# Changes to a minibinder against a lipocalin-like protein

The target is a lipocalin-like domain-containing protein from Sphingobacteriales: MKIFKNLMVAFLLFGALSACKKSEGGDTQIGSGSMSAKVDGKDWTAGLAVQASKAGGVLALGGTGNGAQININIIAYSGPKSYPLGGPATGINPNQAIYTITNPLPPVAYNTMVGLGNGSLNVTKDEGGYVEGTFSYTARNQAGVTVTITDGKFKAKVQ

The starting binder has 65 residues: MSLIERLREAIREAKENPESKEALFRLRREIVVFQSSGVAHESEEGWRLLIEALIALNELIRRQQ

A model of the two together, with the target as the first chain:
């Protein structure tokens, strides 16, 4: 039995209702902010949760919506600038982007690892407890099918 | 072995073998596998484990450059 008490971030917080109630399944309300993109030209919006963590020299971003997730990891994060994602198979770029279709099961994931894709994350602001920016990338699944992510935008509270 | 256990194992191997390129590549792979499943978004614990893994990877890369 869980209510919103531990997660004070229950979506659609009408102010006072976020107090003192535990959520039965509140793990989908971990973060706040916005994230959107076009996935193969179709609009995608993170409607459930947008997460960002900045710790130990890394930045991790995640968004969930429309039965899918976008995740971007940055190693050696140093504030607002452009970060390459993925890259040629002959390099070891630790920065990765992933698009995972989580509904229907089983998940189907596209990533930029080992030459499967490439792109960039541009952090334009890192202030006031928020990170903002844009992103775009191409990624492939294990069957060699490509997904193209364009017009990526985010503003996420750093947790 | 669950994805959580696999990722924890990869983190431990990385910390115990900071000069091992095999441990670095395993950790990188297991992070992507973990994220690709959607498990990192299912709980606060999963998200924290992901962050721990990324920090360990960052340290391994710094050690091996």

The site is a stretch of target strands and adjoining loops. Binder helix 2 lies against target I92, I98 and M113, the following loop reaches Q69 and N71, and helix 3 runs past S53, V58 and I75. All structures here are computed models, and the binding outcomes are predictions drawn from them, not measurements.

## 1. Candidate G38Y

Binder G38, in the loop after helix 2, only grazes target Q69 and T102. Put simply, G38Y is predicted to make this binder stick far less tightly than the starting design.

The tyrosine finds no lasting partner. Binder H41 gains a hydrogen bond to target Q69 but loses G62 and its bond to T64, while binder F25 leaves target I92. The loop may need glycine's small size or flexibility.

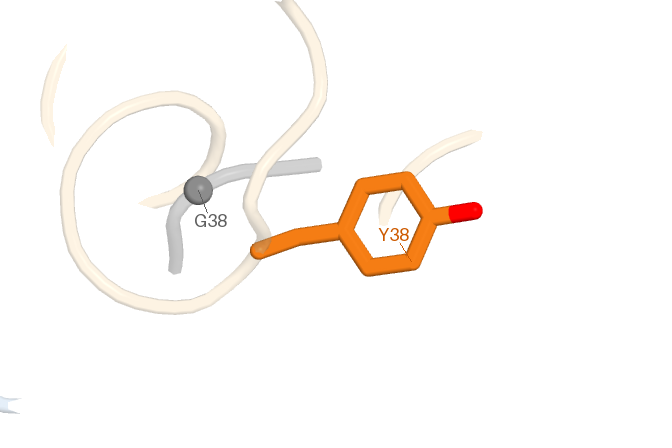
G38Y with the old binder overlaid on the new pose; close-ups show old side chains in gray, new ones in orange and target residues in blue, though none is near enough here. These views use one predicted model apiece and draw its polar contacts as dashes; the description keeps to bonds found in a majority of the models.

## 2. Candidate L54G, N58D

In helix 3, binder L54 rests on target V58, N73 and I75. Binder N58 touches V58 and I75 and hydrogen-bonds to the target's G56 backbone. With both changes, the binder is predicted to bind far more weakly than the running best.

No reliable binding pose emerges. Glycine removes a hydrophobic side chain and aspartate cannot donate a hydrogen bond as asparagine does, so either could be responsible.

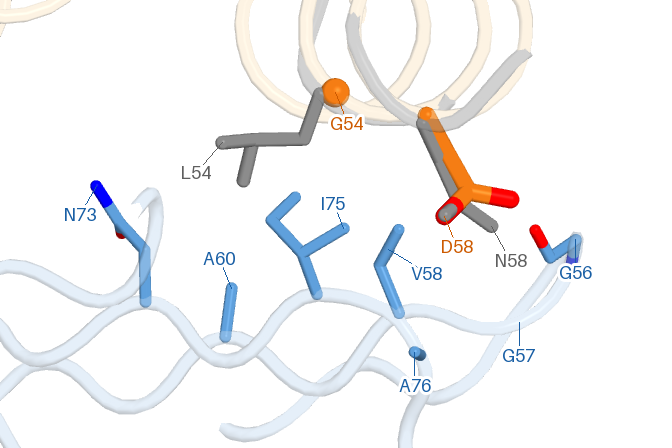
L54G and N58D overlaid on the earlier pose, near target G56, V58, N73 and I75.

## 3. Candidate R28K, W47Y

Binder R28, in helix 2, brushes target I92, M113 and V114. Binder W47, in helix 3, covers target Q51, S53 and A60 through G62, and hydrogen-bonds to S53. The pair is expected to weaken binding sharply.

The model gives no dependable placement. Tyrosine plausibly cannot cover the strands as tryptophan does, but R28K may also contribute.

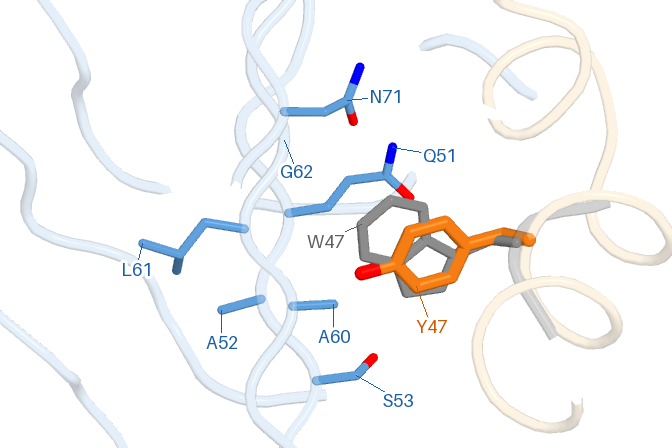
W47Y overlaid on the earlier pose, beside target Q51, S53, A60 and G62.

## 4. Candidate I55L

Binder I55, in helix 3, sits against target A55, G56 and V58. The predicted call on I55L: much worse.

Leucine keeps G56 and V58 but misses A55, and binder H41 stops packing against target N71. Since both side chains are hydrophobic, shape probably matters here.

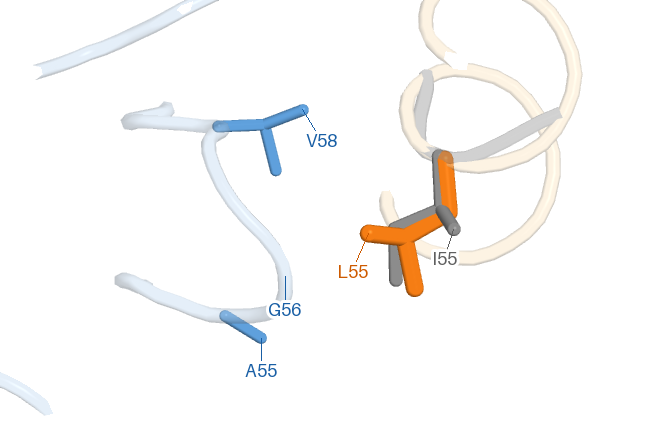
I55L beside target A55, G56 and V58.

## 5. Candidate H41F

Binder loop residue H41 touches target G62, G63, Q69 and N71 and hydrogen-bonds to T64 and N71. In short, H41F is predicted to loosen the binder's grip greatly.

Phenylalanine retains only the packing against Q69 and N71. Binder W47 loses its bond to target S53 and binder N58 leaves target V58, although binder I61 reaches target I92. A nonpolar ring likely suits this polar patch poorly.

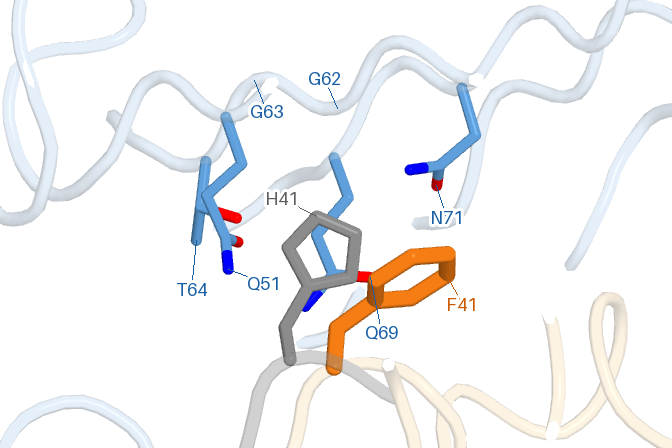
H41F among target G62, T64, Q69 and N71.

## 6. Candidate I55R

This change puts arginine in place of binder I55, which contacts target A55, G56 and V58. Modelled binding is far weaker than for the running best.

Arginine keeps A55 and G56 but loses V58. Like leucine, it covers only part of isoleucine's footprint, again suggesting a need for close fit.

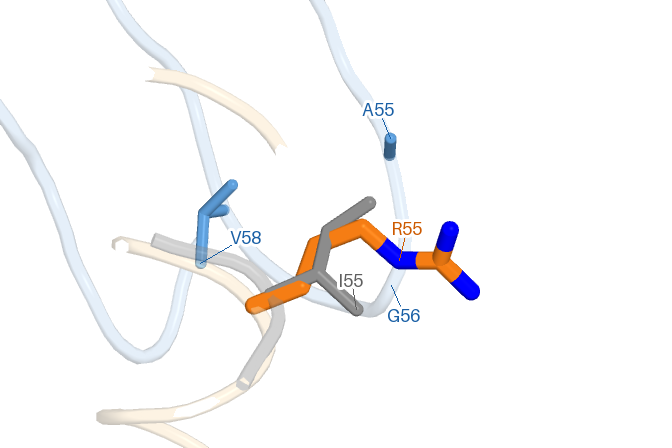
I55R next to target A55, G56 and V58.

## 7. Candidate E42V, L54F

Binder loop residue E42 has no consistent target contact, while binder L54 meets target V58, N73 and I75. Together, E42V and L54F are expected to weaken binding severely.

The binder's position becomes uncertain. Phenylalanine may be too bulky for leucine's spot, though its effect cannot be separated from that of E42V.

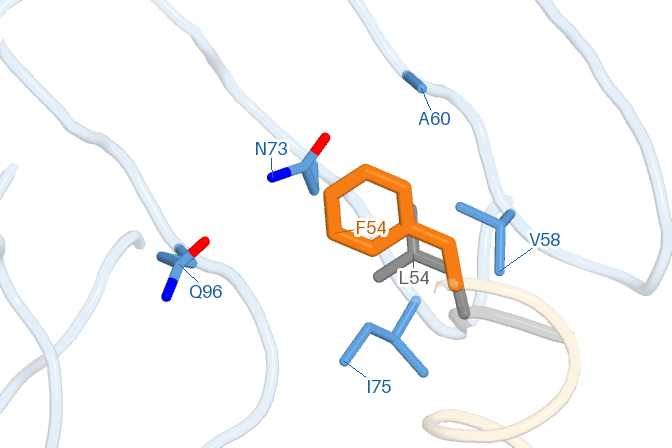
L54F near target V58, A60, N73 and I75.

## 8. Candidate G38Y, E42H

Both changes are in the binder loop, where G38 skims target Q69 and T102 and E42 has no regular partner. The computed call: much worse.

Neither new residue holds a contact, and the binder shifts. Its F25 leaves target I92, V32 leaves N111, and H41 loses the bond to T64. G38Y does similar damage alone, so the role of E42H is unclear.

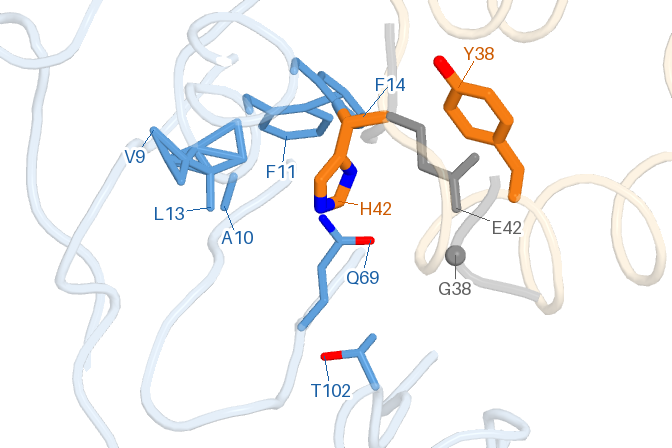
G38Y and E42H with target Q69, T102 and residues from V9 to F14.

## 9. Candidate E42R

This change reverses the charge of binder E42, which makes no sustained contact with the target. Put simply, E42R is predicted to make the binder stick far less tightly.

Arginine has no stable partner either, and binder H41 stops packing against target N71. The contacts do not explain so large a drop.

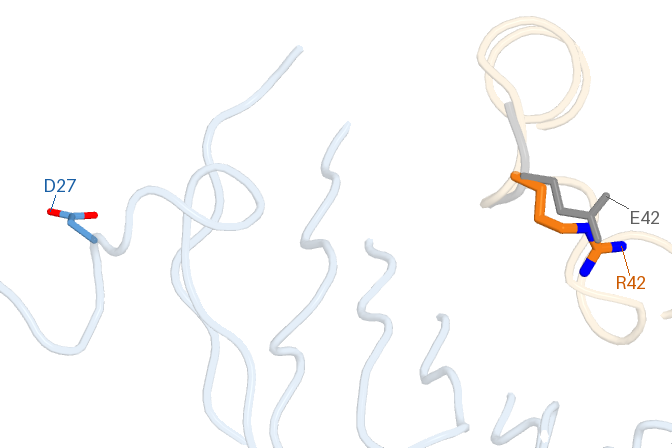
E42R with target D27.

## 10. Candidate G38H, I61Q

Binder G38 lightly touches target Q69 and T102, and binder I61, in helix 3, rests on target P94. This candidate is predicted to bind much more weakly than the running best.

Histidine reaches target P107 and glutamine keeps P94. Binder F25 and H41 lose the same contacts as with G38Y alone, and H41 again bonds to target Q69. That resemblance suggests bulk at position 38 is the problem, without clearing I61Q.

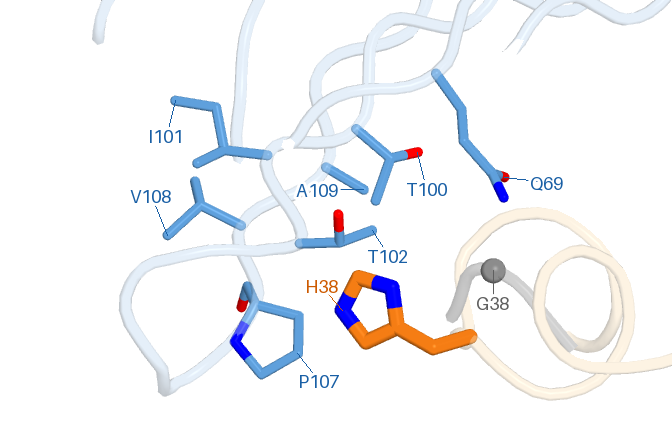
G38H near target Q69, T102 and P107.

## 11. Candidate R28M, V32N

In helix 2, binder R28 makes only glancing contact with target I92, M113 and V114, while binder V32 lies against target I98, N111 and M113. The pair is expected to improve binding, and becomes the running best.

Methionine settles against I92. Asparagine keeps N111 and M113 but gives up I98, and binder N58 leaves target V58. An uncharged side chain may suit hydrophobic I92 better than arginine, but neither change is tested alone.

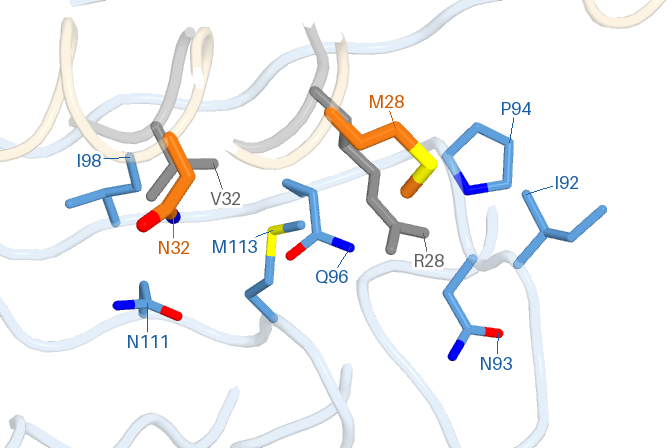
R28M and V32N facing target I92, I98, N111 and M113.

## 12. Candidate E42Q

Added to R28M and V32N, this change removes the charge of binder E42, which still lacks a steady partner. The predicted call: about the same, so E42Q is not kept.

Glutamine forms no lasting contact itself, although binder M28 reaches target M113 and binder N58 regains target V58. The negative charge appears dispensable in this design, with a similarly shaped neutral residue serving about as well.

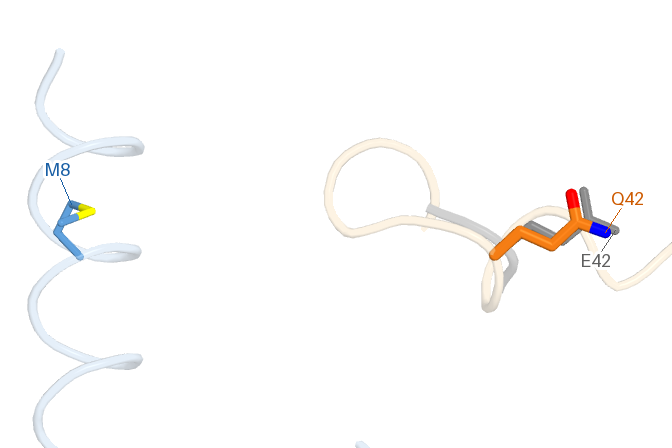
E42Q with target M8.

## 13. Candidate L24M, R48M

In the running best, binder L24 in helix 2 touches target I92, and binder R48 in helix 3 has no persistent contact. In short, these changes are predicted to make the binder stick less tightly.

M24 still touches I92, M48 finds no partner, and binder N58 regains target V58. These contacts leave the decline unexplained.

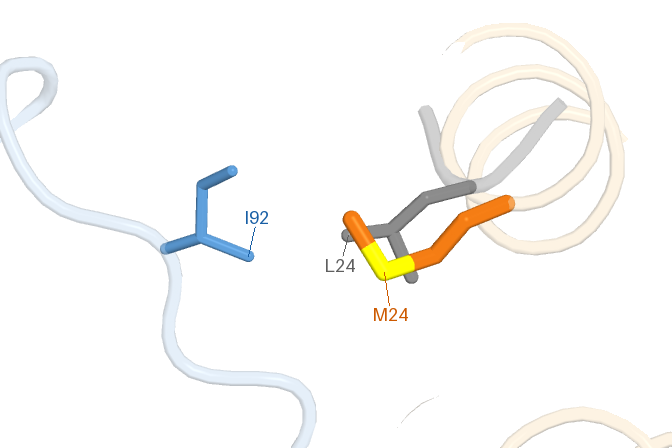
L24M against target I92.

## 14. Candidate E45I, N58T

In helix 3, binder E45 has no regular target contact. Binder N58 now hydrogen-bonds to the backbone of target G56 and A76 and touches I75. With both changes, modelled binding falls far below the running best.

No convincing pose is found. Threonine may be too short to reach those backbone groups, though E45I could share the blame.

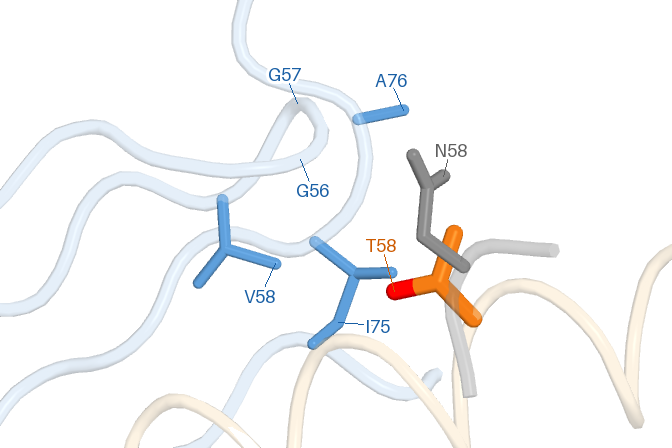
N58T overlaid on the earlier pose, near target G56, I75 and A76.

## 15. Candidate H41N

In the running best, binder H41 touches target Q69 and N71 and hydrogen-bonds to N71. H41N is expected to improve binding, and is carried forward alongside R28M and V32N.

Asparagine bonds to both T64 and N71 while packing against Q69. Binder N58 regains target V58, and binder W47 stops packing against target S53. A compact amide probably fits this polar patch better than histidine, and it offers hydrogen bonds that phenylalanine cannot.

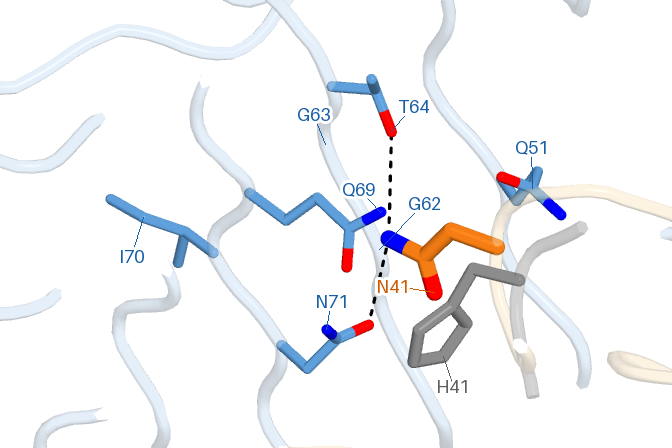
H41N among target T64, Q69 and N71.

## 16. Candidate S2T, I55E

Binder S2, near the N-terminus, has no stable target contact, while binder I55 meets target A55, G56 and V58. The computed call on the pair: much worse.

Threonine gains no partner. Glutamate keeps A55 and G56 and hydrogen-bonds to the G56 backbone, but loses V58, and the binder shifts. Incomplete coverage of this nonpolar patch is the likelier cause, as with leucine and arginine, although S2T is not tested separately.

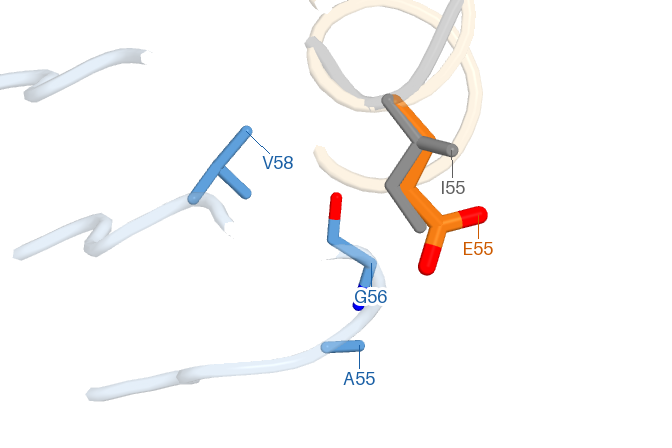
I55E beside target A55, G56 and V58.

## The final design and what the target favors

The best design carries R28M, V32N and H41N, and is predicted to bind far better than the start, with a confidently modelled interface.

Its sequence is: MSLIERLREAIREAKENPESKEALFRLMREINVFQSSGVANESEEGWRLLIEALIALNELIRRQQ

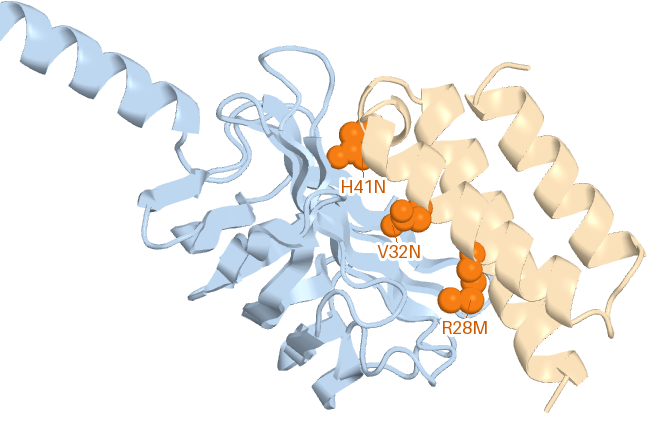
The final complex, with the target pale blue, the binder pale orange and the changed side chains as orange spheres.

On binder helix 2, the predictions favor hydrophobic F25 and M28 against target I92, with N32 beside M113. M28 and N32 are supported only as a pair. Binder Q35 supplies a hydrogen bond to target N73, though it is never varied.

In the binder loop, they favor glycine at 38, whose backbone bonds to target Q69 in the final model, and a small polar amide at 41 for target T64 and N71. Bulky residues at 38, phenylalanine at 41 and arginine at 42 are best avoided.

On helix 3, they favor isoleucine at 55, the only residue tried there that spans target A55, G56 and V58. They also favor keeping the broad ring of W47 over the strands, the medium-sized hydrophobic L54 against target V58, and the amide of N58 for the target backbone at G56 and A76. Every candidate altering W47, L54 or N58 loses a reliable pose, although each carries a second change.